Interviewer: The target is phosphoadenosine 5'-phosphosulfate reductase from Prochlorococcus: MKKESKDNYINDLRNAAQLPQPALMKSINETSKDLEKLSPQDQLQWAFEEFDESFVVTTSFGIQSAVLLHMTKELKSSQKPKVIWVDTGYLPKETYDYAEKLTTLFELNLVIAQSPVSPARMEALNGRLWETGVQKDLDKYHQIRKVAPLEKAFSDLNVLCWASGVRKGQTQNRQSMSNIDCIRERLTLRPLLTWSKKDIFYYMEKNKLPQHPLFEQGYSTVGDWHSSGAENTNTKGRSTRFGGLSEECGIHLNT

The starting minibinder is: MLLRILLHLLRHRVRRYPEGDPESAELRRGYETAIRMAEPAITSPRSAELRVEIERYLARVDALR

Backbone model:
């Protein structure tokens, strides 16, 4: 075999390695179709059995969070998956109280992800990035407070698959989502994808799950204190949700 | 790591094709072969190139369906 022919073959492989992975994407789509036939609990069980210590659950400890966390507590296993919570340093006191309550109640295997840069230091160096009105500043805020700490936690724990409480009905962008997908080289599992607000409510009532303290004050979503508010006729719809909103913004803005 | 994800999904896929079923034997063997290719490739310094070879092999296996 001539050296030139072997070099051409190797270069072809290297060029192709930079392209999309059709067989991987087909496997993801077909697996998603298998999973959508299962209950959320069976989807979580599948992921934990398949990925073991490389499977984690993420949470915001928000209005709907108790549902996924309770299902995680109820998994049939001698061990429990790690639950990753990103502490932005800007969460309401009520969220910290709720996180403590649910962690104790469900005996969560909690991992707290947070930036090595304190809020005070970030503000001294960059200002109040969330209130400048510039998208690039908001992106930097999210990178420092949420995305980088989450990525570091995923890397440290060798995460291959992570579950979140994402639901189709929460935003227009979520209408096209699948039960599993590949995002930045990891699988994301969305076991509650097709659940309605009613399904969430009935599950919480049936299992007597404690609600986020701000729910009774009219909040429908809770994120950082400076970006959260009670709903009224003029302030419905999207709000900053933990991980999910940033991920959706990244998907639409970066693709 | 995409190759590790593919490996896990292939293991899930193989469960669709029971052992001893002659109608699906060729497909099952194809996916099992892909699994055997993927396992050593994960730690290889050439994992990116091997992933492409595995992807191309799987395209041929999937064409049998």
């Amino acid at each position: 075999m001539k050296k030139e022919s072997k070099d051409n073959y190797i270069n072809d492989l290297r060029n192709a390695a930079q392209l999309p992975q059709p067989a991987l994407m087909k496997s993801i789509n077909e697996t998603s179709k298998d999973l959508e036939k299962l209950s959320p609990q069976d989807q979580l069980q599948w992921a934990f059995e398949e990925f073991d210590e490389s499977f984690v659950v993420t949470t915001s400890f928000g209005i709907q969070s108790a549902v996924l966390l309770h299902m995680t507590k109820e998994l049939k296993s001698s061990q429990k998956p790690k639950v990753i919570w990103v502490d932005t340093g800007y969460l309401p006191k009520e969220t910290y109280d709720y996180a403590e309550k649910l962690t104790t109640l469900f005996e969560l295997n909690l991992v707290i992800a947070q930036s090595p840069v304190s809020p005070a230091r970030m503000e001294a160096l960059n200002g109040r990035l969330w209130e400048t009105g510039v998208q690039k500043d908001l992106d930097k805020y999210h990178q420092i407070r949420k995305v980088a700490p989450l990525e570091k936690a995923f890397s440290d724990l060798n995460v291959l698959c992570w579950a979140s409480g994402v639901r189709k009905g929460q935003t227009q962008n979520r209408q096209s989502m699948s039960n599993i997908d590949c995002i930045r080289e990891r699988l994301t599992l969305r076991p509650l994808l097709t659940w309605s607000k009613k399904d969430i409510f009935y599950y919480m009532e049936k299992n007597k799950l404690p609600q986020h303290p701000l729910f009774e004050q009219g909040y429908s979503t809770v994120g950082d204190w400076h970006s959260s508010g009670a709903e009224n006729t003029n302030t419905k719809g999207r709000s900053t949700r933990f991980g999910g909103l940033s991920e959706e913004c990244g998907i639409h803005l970066n693709t | 790591m995409l190759l590790r994800i593919l490996l896990h999904l292939l293991r899930h896929r193989v469960r669709r094709y029971p052992e001893g079923d002659p109608e699906s034997a060729e497909l099952r063997r194809g996916y099992e072969t892909a699994i055997r290719m993927a396992e050593p490739a994960i730690t290889s310094p050439r994992s990116a190139e091997l992933r492409v070879e595995i992807e191309r092999y799987l395209a041929r296996v999937d064409a049998l369906r």

Designer: Every structure and effect described here is a computed prediction, not a measurement.

Interviewer: With the starting design as the template, does M1Y+L2D+R4F retain, exceed or fall short of its binding?

Designer: It is predicted to fall far short. Binder L2 rests against target L24 and E185, R4 against target L160, and M1 grazes the surface. The variant cannot be placed reliably. Aspartate may be repelled by target E185, though any of the edits could be responsible.

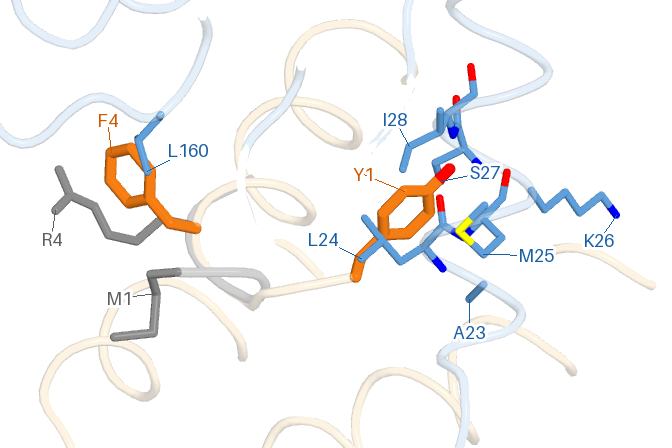
M1Y and R4F with target L24 and L160, old side chains in gray, new ones in orange and target residues in blue. Here and below, any dashes link polar atoms that lie close in one sampled model; only those that persist from model to model count as bonds in the text.

Interviewer: Is I5L+L6Y+A48M a poorer binder than the template?

Designer: Yes, far poorer in the prediction, with no dependable binding position. In the template, I5 fits against target R186 and L187, L6 meets target L24, and A48 skims target A17. These spots may be sensitive to side-chain shape.

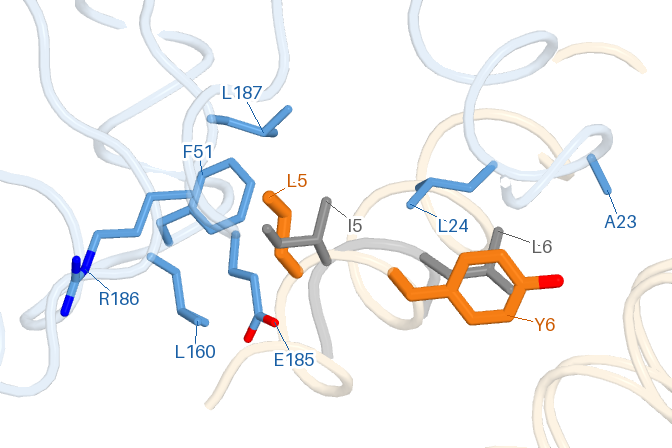
I5L and L6Y with target L24, R186 and L187.

Interviewer: What does R51Y do to affinity?

Designer: It raises predicted affinity, and this variant becomes the template. In binder helix 3, arginine hydrogen-bonds to target Q21 and the A17 backbone, whereas tyrosine only brushes target Q21 and L24. Binder E49 also loses its salt bridge to target R14, so the contacts don't explain the gain.

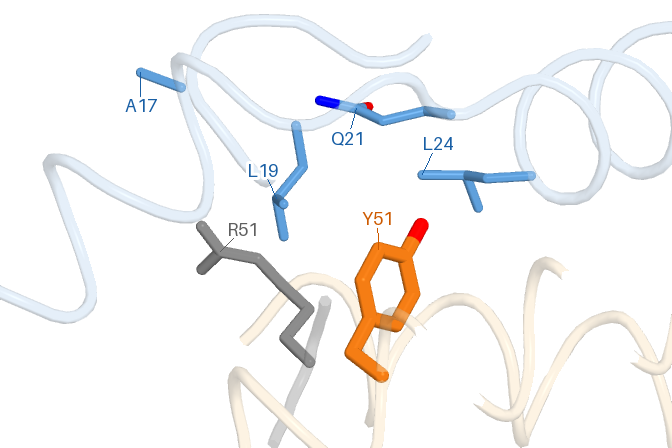
R51Y with target A17, Q21 and L24.

Interviewer: Is E55D+A59E+D62N a stronger binder than this template?

Designer: Yes, it is modelled as stronger, and all three edits carry forward. The shorter D55 keeps the hydrogen bonds to the target backbone at A23 and L24. E59 reaches target P22, where alanine has no steady contact, and N62 stays against target K26. Binder L2 also gains target L19 and P20, suggesting a snugger overall fit.

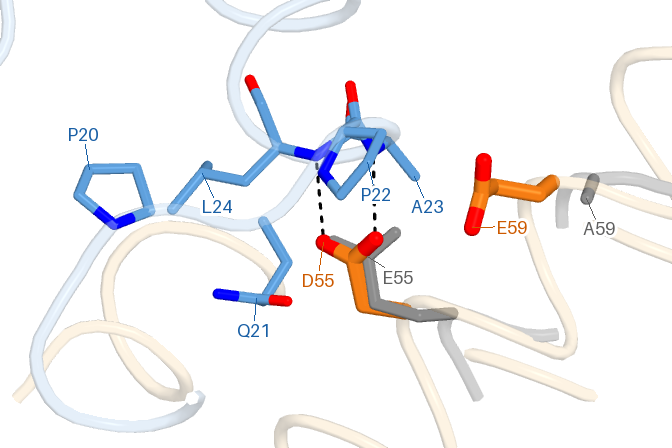
E55D and A59E with target P22, A23 and L24.

Interviewer: Does R4Q+L6F+A48P match, exceed or fall short of the template?

Designer: Its computed binding falls far short. Q4 still meets target L160, F6 spreads from target L24 onto P20 and A23, and P48 presses closer to target A17. However, binder E49 loses its salt bridge to target R14. Proline might disturb helix 3, but this variant cannot separate the causes.

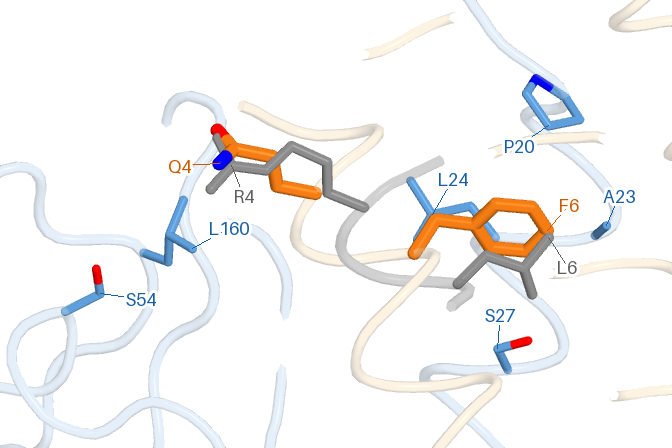
L6F and R4Q with target P20, L24 and L160.

Interviewer: Does I5Y+R13Y+R15K make a poorer binder?

Designer: Yes, a far poorer one is predicted, without a trustworthy placement. Tyrosine may be too bulky for I5's spot against target R186 and L187, and it cannot replace R13's salt bridge to target E30. K15 at least keeps the charge that pairs R15 with target E50.

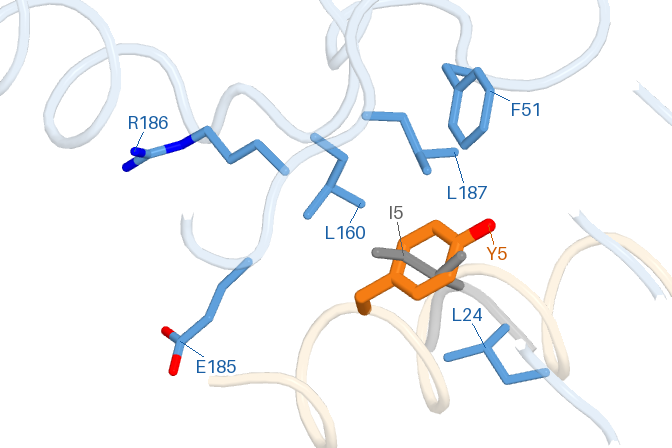
I5Y with target L24, R186 and L187.

Interviewer: How does R16H+D55Y+R56L affect affinity?

Designer: It sharply reduces predicted affinity. H16 loses the salt bridge to target D34, and L56 loses light contact with target Y9 and L13. Y55 still touches target A23 but gives up the backbone hydrogen bonds to target A23 and L24, which probably suit a compact carboxylate.

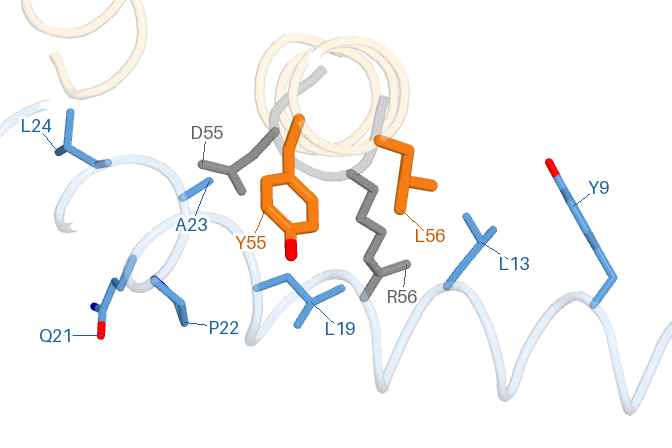
D55Y and R56L with target L13, A23 and L24.

Interviewer: Is E59M stronger than the template?

Designer: No, it is predicted to be about equivalent, so E59 stays. Glutamate lies against target P22, and methionine adds target A23 without evident benefit.

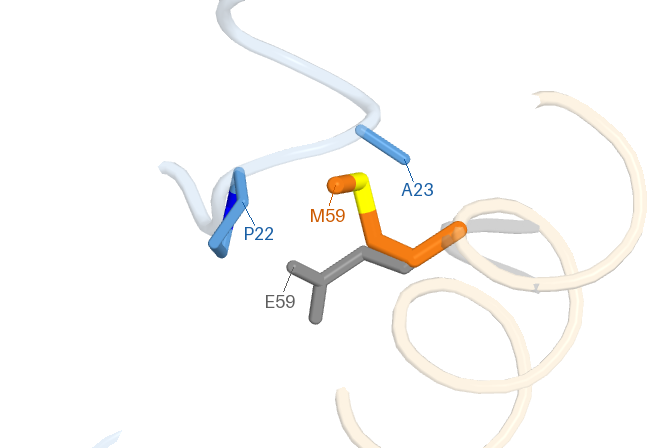
E59M with target P22 and A23.

Interviewer: Does A48P alone retain the template's binding, exceed it or fall short?

Designer: It falls far short in the prediction. Alanine grazes target A17, while proline makes no lasting contact. Binder L2 lets go of target L19 and P20, and Y51 loses a hydrogen bond to the target Q21 backbone. Proline restricts the backbone and lacks an amide hydrogen, so it may shift how the helices sit.

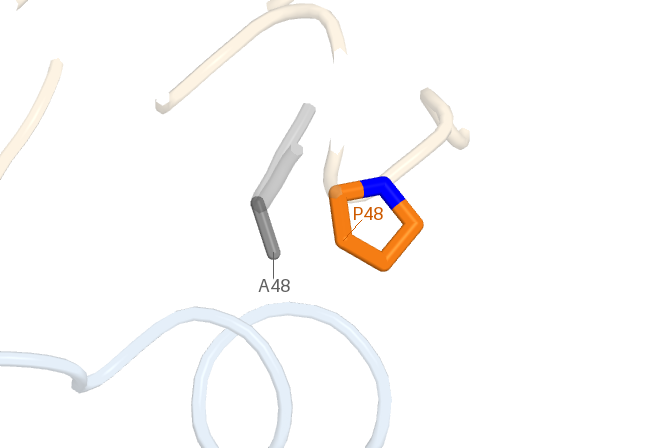
A48P, with no target residue near enough to draw.

Interviewer: Is H8R+H12L+R65Y a poorer binder?

Designer: Yes, it is modelled as poorer. R8 keeps the hydrogen bond to target E50's backbone but loses the one to its side chain. L12 touches target W46 and E50, yet cannot make histidine's hydrogen bonds to target D34 and W46. Y65 drops the salt bridge to target E30. These polar losses plausibly add up.

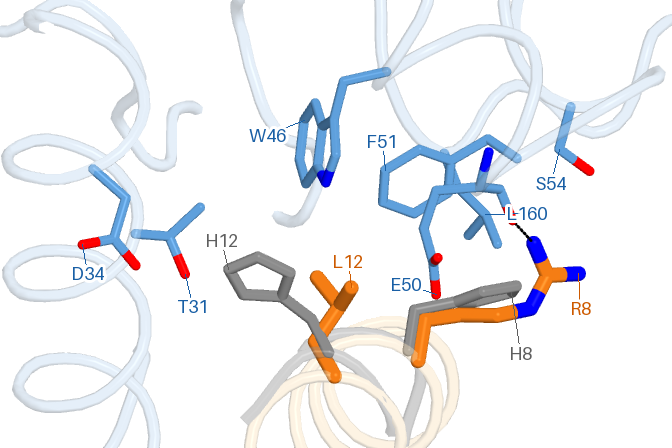
H8R and H12L with target D34, W46 and E50.

Interviewer: What happens to affinity with A48L+E49R+N62H?

Designer: Computed affinity drops steeply. L48 meets target A16, and H62 remains on target K26. R49 loses glutamate's contacts with target L13 and R14, perhaps because a positive charge now replaces that arginine's negative partner.

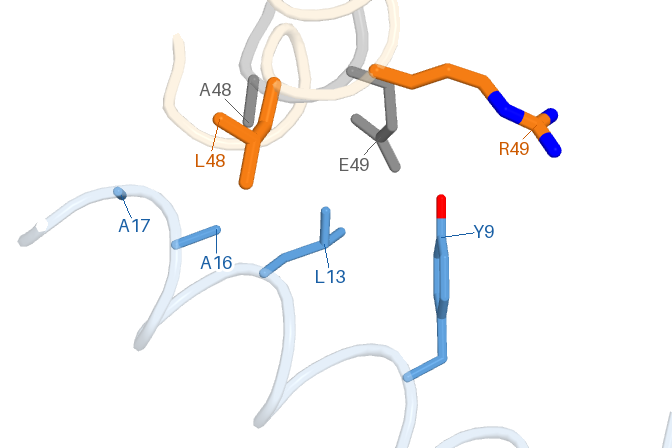
E49R and A48L with target L13, A16 and A17.

Interviewer: Is L9R a stronger binder?

Designer: No, it is predicted to be far weaker, and its placement is uncertain. Binder L9 nestles among target S27, I28, W46 and L187. Burying a charge in that largely nonpolar patch is probably costly.

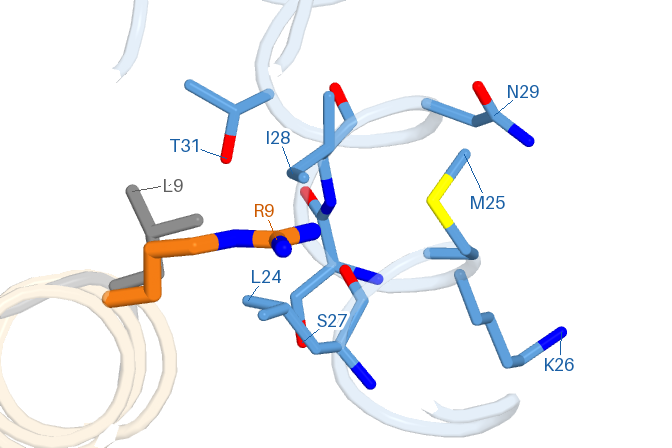
L9R with target S27, I28 and T31.

Interviewer: Does E49I keep, improve or weaken binding?

Designer: It greatly weakens modelled binding. Isoleucine still lies against target L13 and R14 but cannot form the salt bridge, and binder L2 and Y51 also lose contacts. Packing alone seems insufficient here, which points to glutamate's charge.

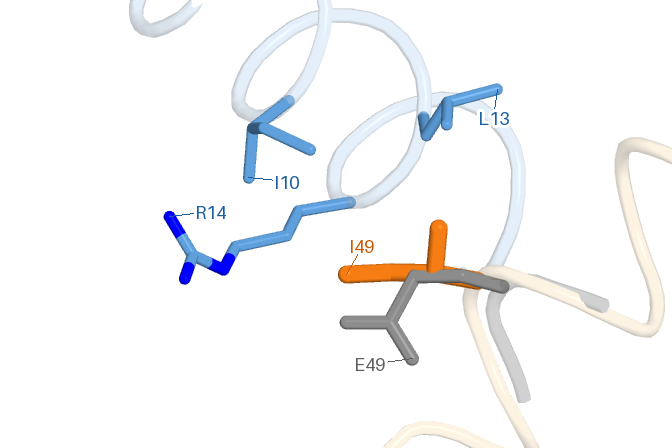
E49I with target I10, L13 and R14.

Interviewer: Is E53F+E59V+N62W poorer than the template?

Designer: Yes, its predicted binding is poorer. F53 leaves target L13, and V59 only skims target P22, although W62 reaches target A23 as well as K26. The salt bridges from binder E49 and R65 to target R14 and E30 also disappear, which may outweigh the added packing.

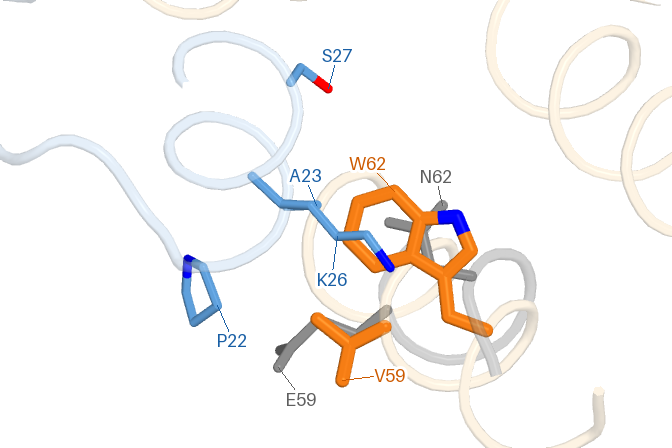
N62W and E59V with target P22, A23 and K26.

Interviewer: What does L6Y+H12F+A48L do to affinity?

Designer: It is expected to reduce it greatly. Y6 stays on target L24 and adds a hydrogen bond to its backbone, while L48 leans on target A17. F12 keeps the packing against target T31 and W46 but loses histidine's hydrogen bonds. That may matter, as may crowding from the larger side chains.

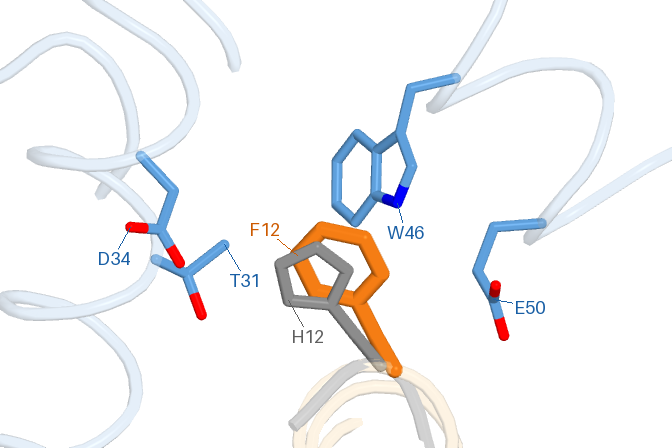
H12F with target T31, D34 and W46.

Interviewer: Is L7Y+R13Q+L58V a stronger binder?

Designer: Yes, it is predicted to be stronger and becomes the template. Position 7 has no steady target contact either way, Q13 trades the salt bridge to target E30 for light contact, and V58 stays on target A23. The benefit may be indirect: binder I5 gains target L24 and L160, and binder R11 forms a salt bridge with target E50.

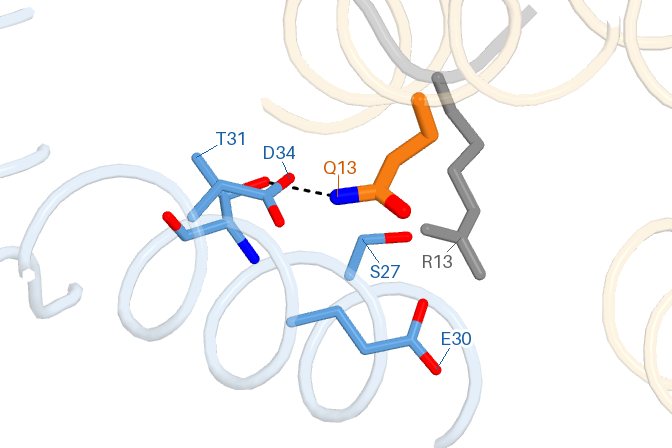
R13Q with target S27, E30 and T31.

Interviewer: Does R16N retain, exceed or fall short of this template's binding?

Designer: It roughly retains predicted binding, and R16 stays. Salt bridges to target E30 and D34 give way to a hydrogen bond to D34, so a neutral polar group appears sufficient.

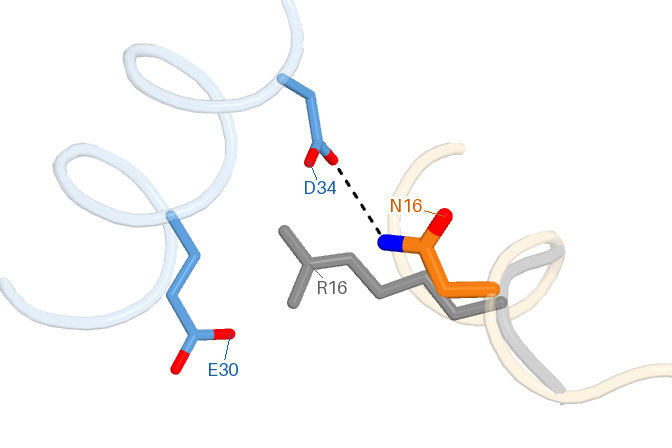
R16N with target E30 and D34.

Interviewer: Is L9Y+A48G+E49R a poorer binder?

Designer: Yes, far poorer as modelled, with no reliable docking position. Tyrosine may overfill L9's site against target I28, T31 and W46, glycine may loosen helix 3 near target A17, and R49 reverses the charge facing target R14.

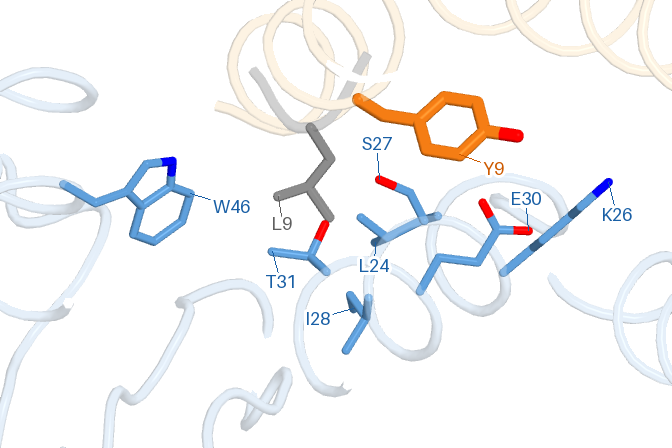
L9Y with target I28, T31 and W46.

Interviewer: Which design is best overall?

Designer: The one carrying L7Y+R13Q+R51Y+E55D+L58V+A59E+D62N, predicted to bind far better than the start: MLLRILYHLLRHQVRRYPEGDPESAELRRGYETAIRMAEPAITSPRSAELYVEIDRYVERVNALR

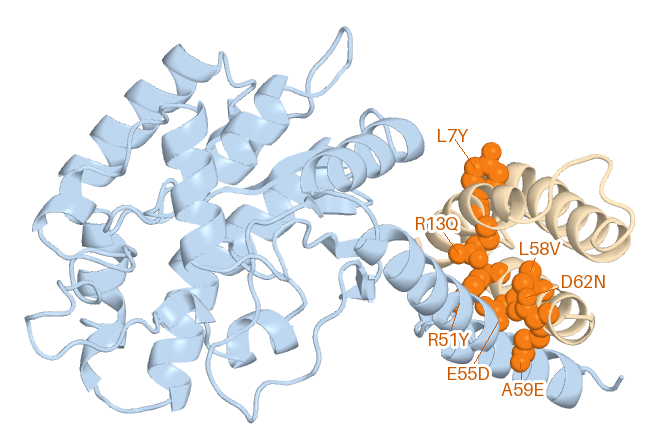
The final complex, with the target pale blue, the binder pale orange and side chains that differ from the start as orange spheres.

Interviewer: What does this target want from a binder?

Designer: On binder helix 1, the predictions favor aliphatic L2, I5, L6 and L9 against the target surface around L24, I28, W46 and L187. Beside them, they favor histidines that both pack and hydrogen-bond: H8 with target E50, and H12 with target D34 and W46. On helix 3, they favor acidic E49 facing target R14, tyrosine at 51 near target Q21, and a carboxylate at 55 for the target backbone at A23 and L24. Binder position 16 accepts arginine or asparagine, and 59 glutamate or methionine.

Single edits argue against arginine at binder position 9, proline at 48 and losing the charge at 49. The predictions also disfavor aromatics at 5, 6 and 55 and nonpolar residues at 12, though that evidence comes only from combined edits.